User: A tyrosine on a helix, set between lysines, stands out at this site on carbon monoxide dehydrogenase from Mycobacteriaceae. How does a 93-residue minibinder fare there?

Target: MPTVEHSAEFSVPADVCFAYIDSADNVPKFVFGAKAFDYLVPTAPRLGAKFLLRMQLGPIKFTLNGHVSEYADGQIIALSLDDGLITGTVVWGVTPVDAERCSTSAEIRYQVGGGLAGRALSKVIDSILEPGIKYTESKLREQVTAHYRALATD

Starting binder: NELVDEGLEEFAENFGFDPEEFDDFFDDFFEEHFEDLNEEEREAIRDIKEFFLGFLEEESEDLRNDPFYRELFIEIFRNLIEEFIELYKERRR

The two are predicted to dock like this:
């Protein structure tokens, strides 16, 4: 099962960074290929919450469905991709470095559907994921840093 | 691979991610550097080309305006072409 891991330090407090990642409306702003992230029942508790994630990777459009499999507010949100073209897990973690800095981590473990189409698509996905997570880090850094600066001004 | 890197740099600098220019560049690149392609190889090349044409058509605004997105496109292109080169070489050992 392919695995992609990435970590980075940001100059924002951990709780600010985690809250940004944990907001469904923000997901399309920084996650490569994400077009919409919607919880099926927005008022449900986060752990176990089911979601739909609409993806587009160039010409390839698909929807992933899953649920939040692990959740610790301010620390970890893990997503299980339960059915569809891609299955697996995405784990986002945020750890304080100090009061104004945090360390972020992302781990993606995935499997692409079987058959001939799955084999060809798997090679494309393998080629996309590492560059895609680097892009995601860059966008997240930009977005969350600007967000924190706006809060600090108030 | 030197040839892939040089082709990618030339494409990135000269063509502004225009789909029609990419179509011509891609065909010229493969005609220039690969001989005696079988049907499976031709199909793989076609699939790679169609993927990137779709990328250019659906994501053209981001490619024009976001240098991180351009870098991502180039990296993905390099990865797929290098995989094709490995396939091509493997069959000619």
């Amino acid at each position: 099962m392919p695995t992609v891991e990435h970590s980075a330090e940001f100059s924002v407090p951990a709780d600010v960074c985690f809250a940004y990642i944990d907001s469904a409306d923000n997901v399309p702003k920084f996650v490569f290929g994400a077009k919409a992230f919607d919880y099926l029942v927005p008022t449900a508790p986060r752990l176990g919450a089911k979601f739909l994630l609409r993806m587009q990777l160039g010409p390839i459009k698909f929807t992933l469905n899953g649920h939040v499999s692990e959740y610790a507010d301010g620390q970890i949100i893990a997503l299980s991709l339960d059915d569809g073209l891609i299955t697996g897990t995405v784990v986002w973690g945020v750890t304080p470095v100090d009061a104004e800095r945090c360390s972020t981590s992302a781990e993606i473990r995935y499997q692409v559907g079987g058959g001939l189409a799955g084999r060809a698509l798997s090679k494309v996905i393998d080629s996309i994921l590492e560059p895609g997570i680097k892009y995601t880090e860059s966008k997240l850094r930009e977005q969350v840093t600007a967000h924190y600066r706006a809060l600090a001004t108030d | 691979n030197e040839l892939v890197d040089e082709g990618l740099e030339e494409f990135a600098e000269n063509f502004g991610f225009d789909p029609e220019e990419f179509d011509d560049f891609f065909d010229d690149f493969f005609e220039e550097h690969f001989e005696d392609l079988n049907e499976e190889e031709r199909e793989a090349i076609r699939d790679i080309k169609e993927f990137f044409l779709g990328f250019l058509e659906e994501e053209s605004e981001d490619l024009r305006n976001d240098p991180f997105y351009r870098e991502l496109f180039i990296e993905i292109f390099r990865n797929l072409i290098e995989e094709f080169i490995e396939l091509y070489k493997e069959r000619r050992r």

Expert: Every structure here is predicted, and every effect on binding is a computed judgment of the modelled interface rather than a measurement. Each design is compared with the reference, the best so far. That is initially the starting binder, which has no reliable placement on the target.

User: What does F55M do, in the binder's helix 3, where the old residue has no defined contacts?

Expert: Predicted binding is essentially unchanged. The binder still lacks a reliable placement, so the reference stays.

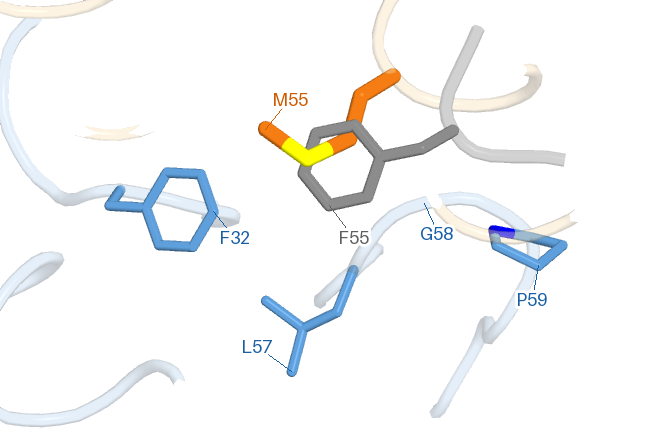
F55M near target F32, L57, G58 and P59, with the old side chain gray, the new orange and target residues blue. Throughout, dashed lines are the polar contacts of just the one model drawn; the text follows the consensus of the predictions, so the two can differ.

User: And F51Y+Y69F+L72K, across helices 3 and 4, also without established contacts?

Expert: This design is predicted to bind worse. Its position remains uncertain, so contacts offer no explanation, and no single replacement can be blamed.

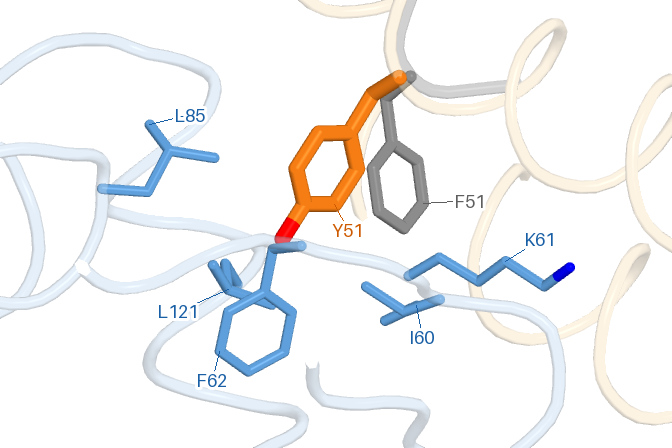
F51Y near target I60, K61, F62, L85 and L121, with the old binder overlaid on the new pose.

User: E75D shortens an acid in helix 4 that has no known partner. What happens?

Expert: The modelled interface improves, and this becomes the reference. The binder now sits in a defined position, with D75 against target P131 and salt-bridged to K134. The shorter side chain probably holds its charge at a better distance for that lysine.

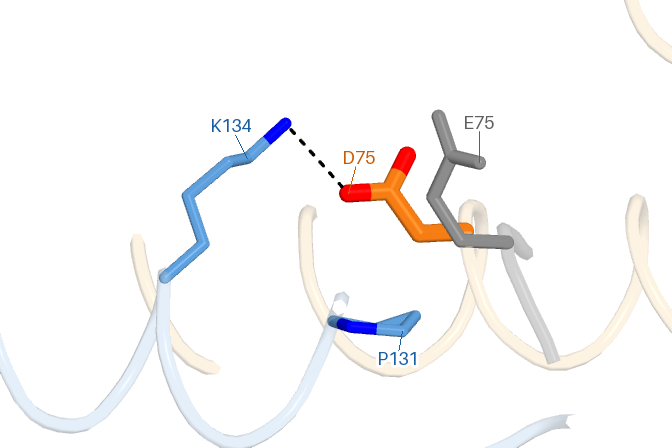
E75D with target P131 and K134.

User: The binder's loop residue D66 pairs with target K139. How about D66Y?

Expert: It is computed to be strongly unfavorable, and the binder loses its defined position. Tyrosine cannot form the salt bridge, which may anchor this loop.

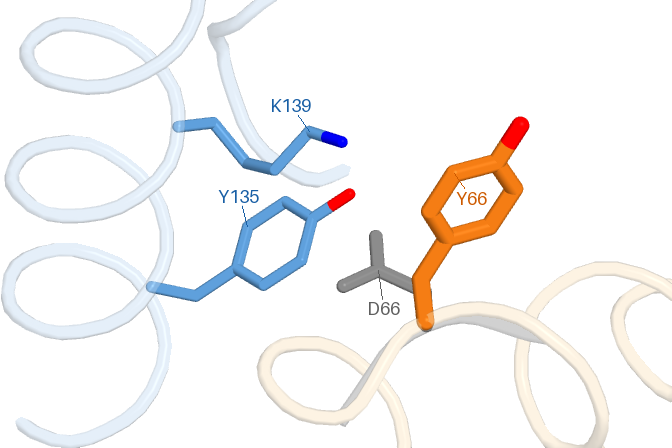
D66Y overlaid on the earlier pose, near target Y135 and K139.

User: What about E59I, in helix 3, where the glutamate pairs with target K35?

Expert: Predicted binding is sharply reduced, with no dependable pose. Isoleucine offers the lysine no countercharge, a likely cause.

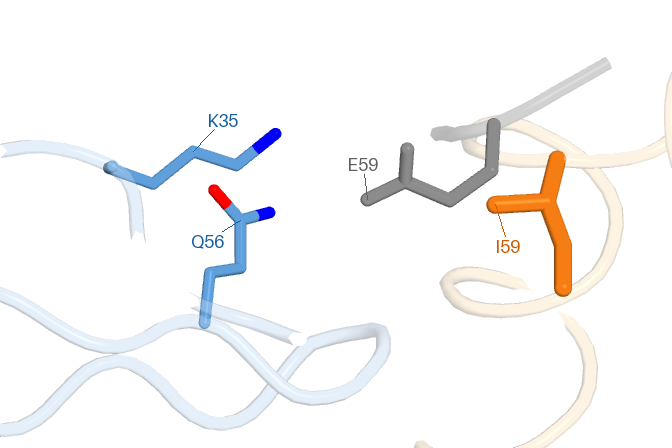
E59I near target K35 and Q56.

User: Take E59K+L72D+D75E. Besides those acids' pairings with target K35 and K134, it affects L72, which rests against target F32, P131 and Y135.

Expert: The design is far inferior by the score and cannot be placed reliably. Lysine facing lysine, an acid on a hydrophobic patch and the restored longer glutamate could each contribute.

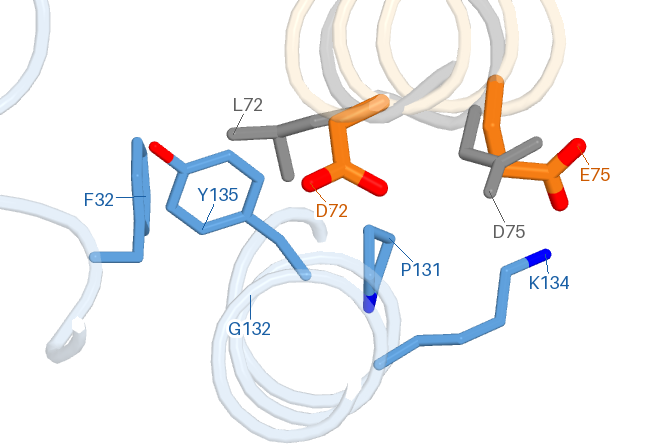
L72D+D75E overlaid on the earlier pose, near target F32, P131, K134 and Y135.

User: Binder E83, in helix 4, only grazes target K123 and S127. What comes of E83K?

Expert: It is predicted to bind far better and becomes the reference. K83 hydrogen-bonds to the backbone of target K123 and forms a salt bridge with D126. Elsewhere, binder D47 pairs with target K123 and binder L80 meets target V124, although binder F51 leaves target I60. Positive charge appears to complement D126 and help this end settle.

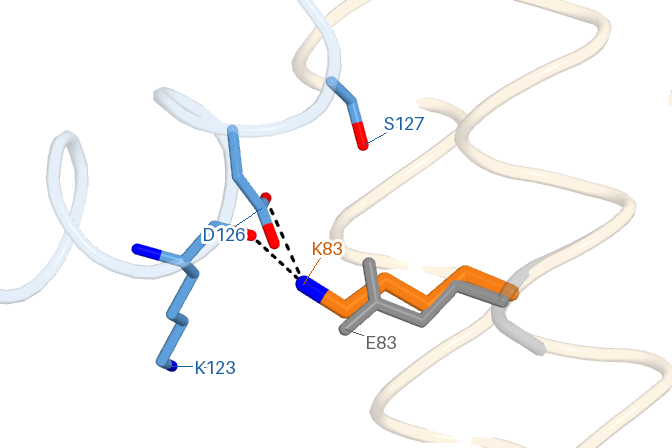
E83K with target K123, D126 and S127.

User: And K83D, at the lysine now contacting target K123 and D126?

Expert: The modelled interface deteriorates greatly. D83 hydrogen-bonds to target S127, but the lysine's contacts vanish, as does binder D47's salt bridge. Like the original glutamate, aspartate probably sits poorly near target D126.

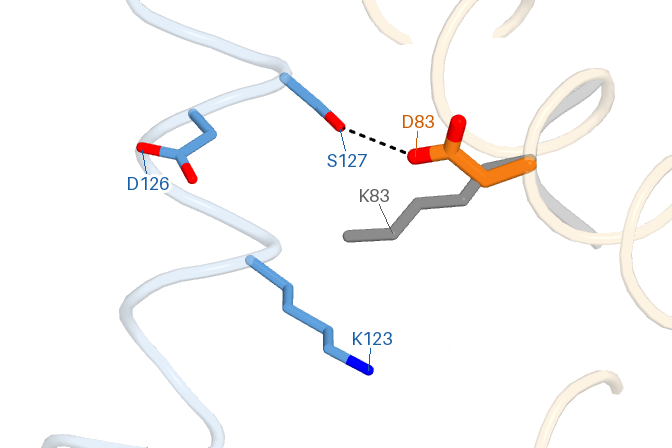
K83D with target K123, D126 and S127.

User: Binder F68, in helix 4, lies against target Y135, S138, K139 and E142. How does F68M compare?

Expert: Predicted binding is about the same, so F68 stays. Methionine covers the same residues, suggesting that hydrophobic bulk matters more than a ring. Binder D66 gains a hydrogen bond to target Y135, while binder E71 loses its salt bridge with target K134.

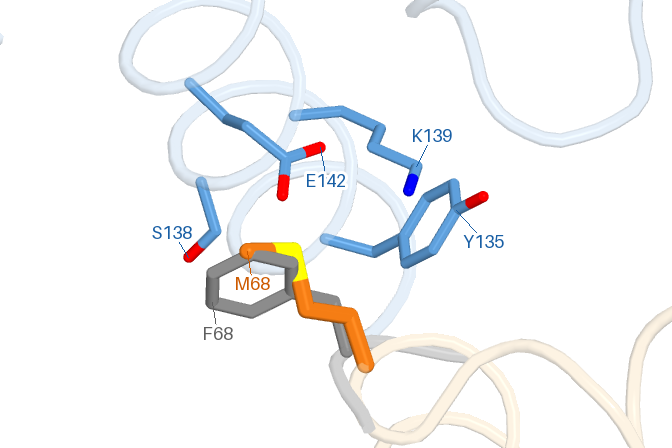
F68M with target Y135, S138, K139 and E142.

User: Consider F51L+G54Y+I76D. In helix 3, F51 contacts target P59, V124 and I128, and G54 skims G58 and P59. In helix 4, I76 contacts target I128 and P131.

Expert: The combination is computed to be very unfavorable, leaving no trustworthy pose. A lost ring, crowding at the target loop or charge against hydrophobic residues might be responsible; their effects cannot be separated.

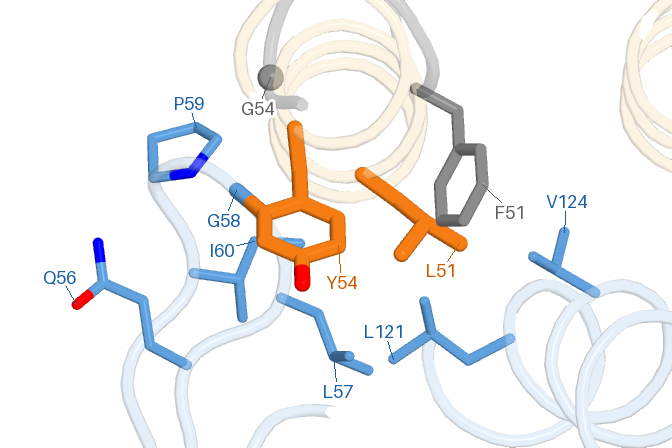
F51L+G54Y near target G58, P59, I60 and V124.

User: What about F51Y alone, at that contact with target P59, V124 and I128?

Expert: It is roughly level by the score and is not kept. Tyrosine still touches target P59 and V124 but not I128, and its hydroxyl shows no hydrogen bond to the target.

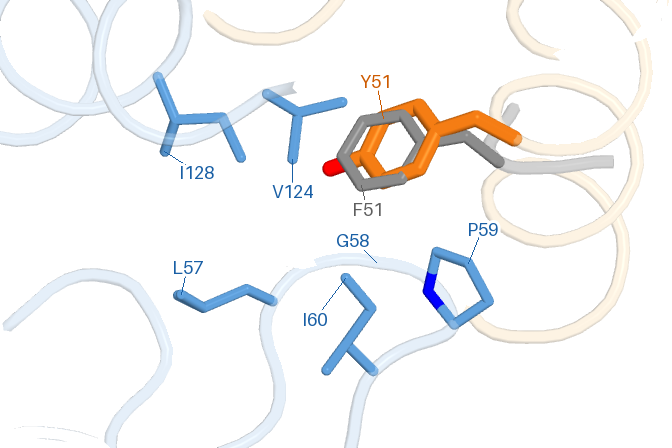
F51Y with target P59, V124 and I128.

User: D66E lengthens the loop acid paired with target K139. With what result?

Expert: Predicted binding is reduced. The salt bridge survives, but E66 approaches target E142, so repulsion is a plausible cost. The contacts of binder E71 with target K134 and binder L80 with target V124 also disappear.

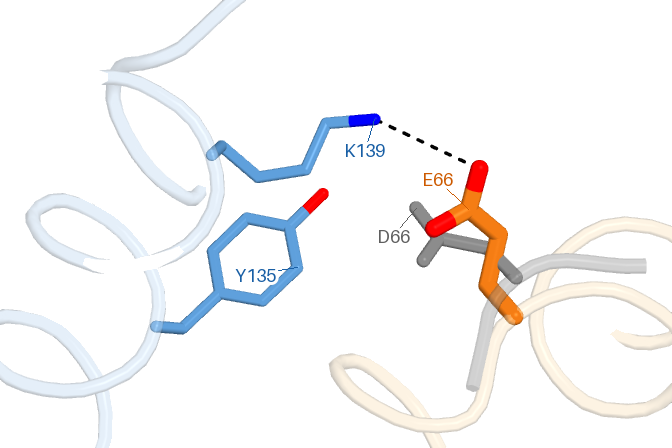
D66E with target Y135 and K139.

User: How does G54P fare, where glycine lightly brushes target G58 and P59?

Expert: It is predicted to bind much worse, without a settled position. Proline may distort helix 3 or crowd the target loop.

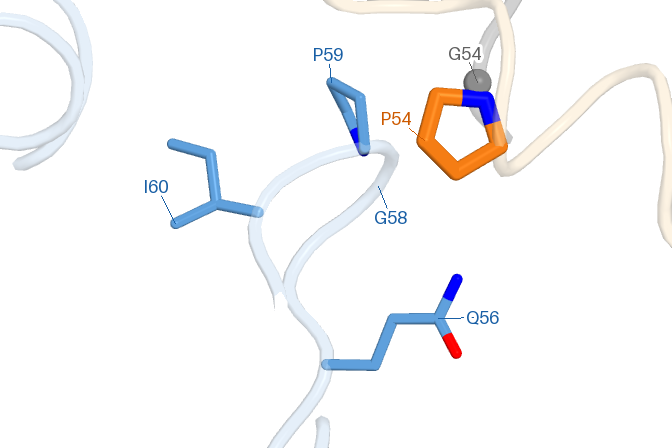
G54P overlaid on the earlier pose, near target Q56, G58, P59 and I60.

User: And D75F, at the aspartate touching target P131 and pairing with K134?

Expert: The modelled interface deteriorates severely, and the placement becomes uncertain. With glutamate also inferior, this position seems to need both negative charge and a short side chain.

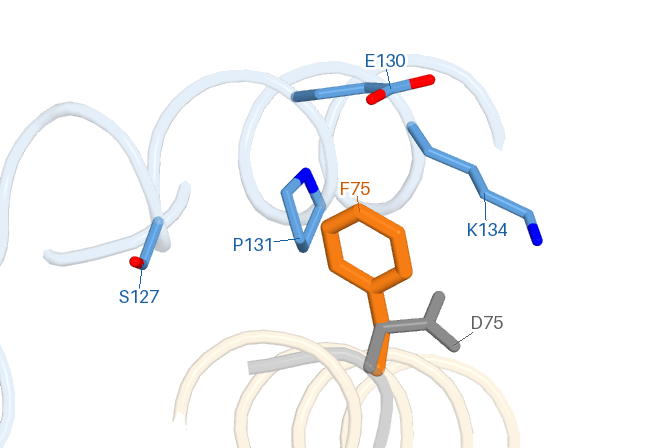
D75F overlaid on the earlier pose, near target S127, E130, P131 and K134.

User: What of A12L+F51Y+Y69M? A12, in helix 1, has no consistent target contact. F51 touches target P59, V124 and I128, and Y69 touches target F32 and Y135.

Expert: Predicted binding is improved, and all three replacements enter the reference. Y51 hydrogen-bonds to the backbone of target L57 and lies against L57 through I60, V124 and I128. M69 keeps only target Y135, and L12 still lacks a steady contact. Binder E58 gains target P59, while binder F55 loses target F32. Since F51Y alone makes little difference, its partners may help it seat, but the gain belongs to the set.

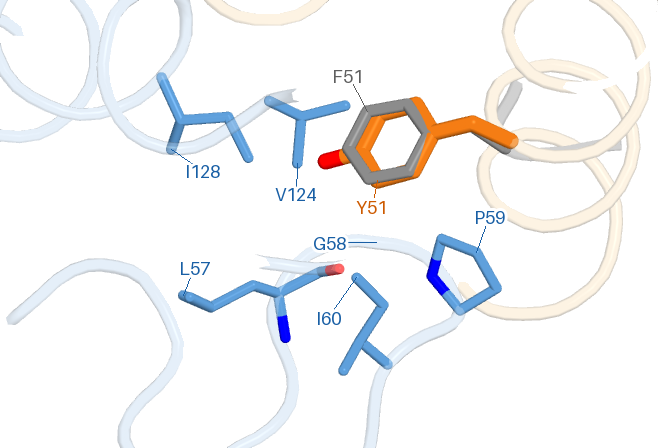
F51Y with target L57, G58, P59, I60, V124 and I128.

User: Binder E58, in helix 3, touches target P59 and pairs with K61. What does E58W do?

Expert: It is far inferior by the score. Tryptophan leans on target K61 without a salt bridge. Binder I76 gains target F32, but binder Y51 and F55 lose target I60 and G58, respectively. The lost charge and added bulk probably loosen the fit at this loop.

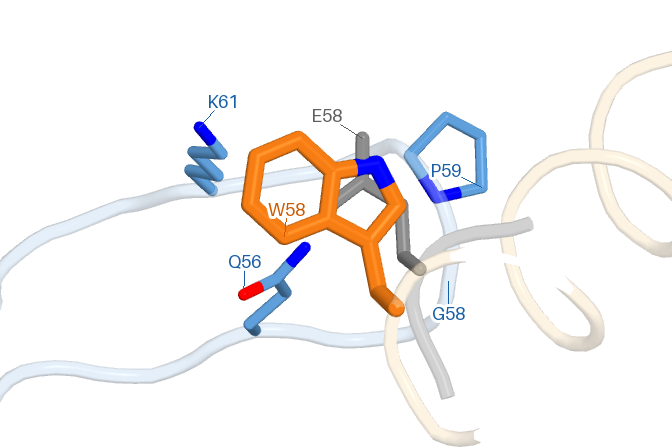
E58W with target Q56, G58, P59 and K61.

User: L72A trims the leucine lying against target F32, P131 and Y135. How does that go?

Expert: It is computed to be favorable and becomes the reference. Alanine keeps target F32 and Y135, and binder I76 now reaches target F32, though binder Y51 loses target I128. A small nonpolar residue may let helix 4 sit closer.

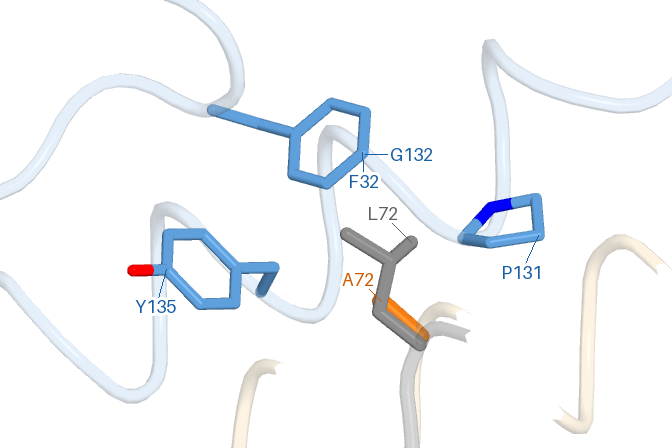
L72A with target F32, P131 and Y135.

User: And D62E, in helix 3, where the aspartate pairs with target K35?

Expert: Predicted binding is practically unchanged, so D62 stays. Glutamate keeps the salt bridge, suggesting that either length serves, while binder D66 loses some packing against target K139.

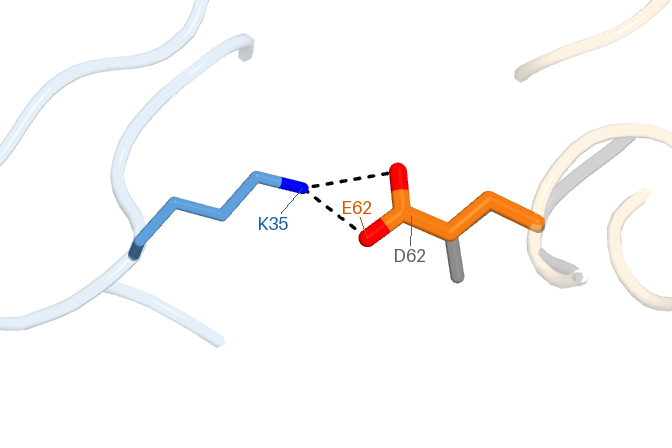
D62E with target K35.

User: Which design is best overall?

Expert: The one carrying A12L+F51Y+Y69M+L72A+D75 in place of E75, together with E83K. It has a confidently modelled interface and is predicted to bind far better than the start.

Final binder: NELVDEGLEEFLENFGFDPEEFDDFFDDFFEEHFEDLNEEEREAIRDIKEYFLGFLEEESEDLRNDPFMREAFIDIFRNLIEKFIELYKERRR

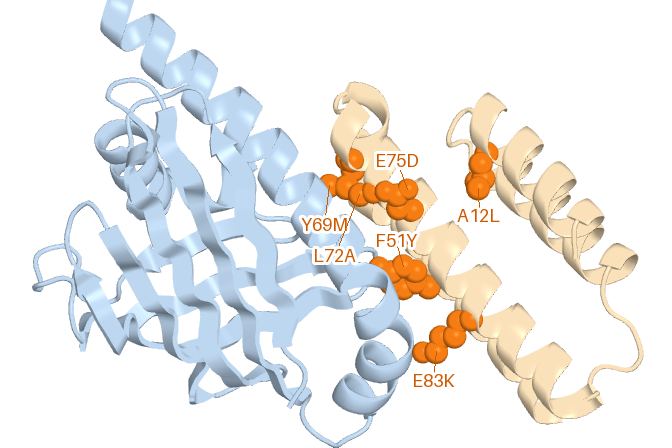
The final complex, with the target pale blue, the binder pale orange and side chains differing from the start as orange spheres.

User: So what does this target want from a binder?

Expert: The predictions favor a hydrophobic core bordered by acids facing the target's lysines. Binder D75 meets target K134, D66 meets K139, E59 meets K35 and E58 meets K61, and replacing any of these with a hydrophobic or aromatic residue is strongly disfavored. Short aspartates do best at 66 and 75, while 62 accepts either acid. Binder D47 and E71 add salt bridges, though neither position is varied. Binder position 83 favors lysine, which in the final model hydrogen-bonds to the backbone of target K123.

In the core, the predictions favor an aromatic residue at binder 51 against the target's P59 loop, phenylalanine or methionine at 68 against target Y135, and a small alanine at 72, with M69 and I76 completing the cover over target F32. They argue against acids at 83, proline at 54 and a longer acid at 66, near target E142. Charges at 72 or 76 also look risky, although they appear only alongside other replacements.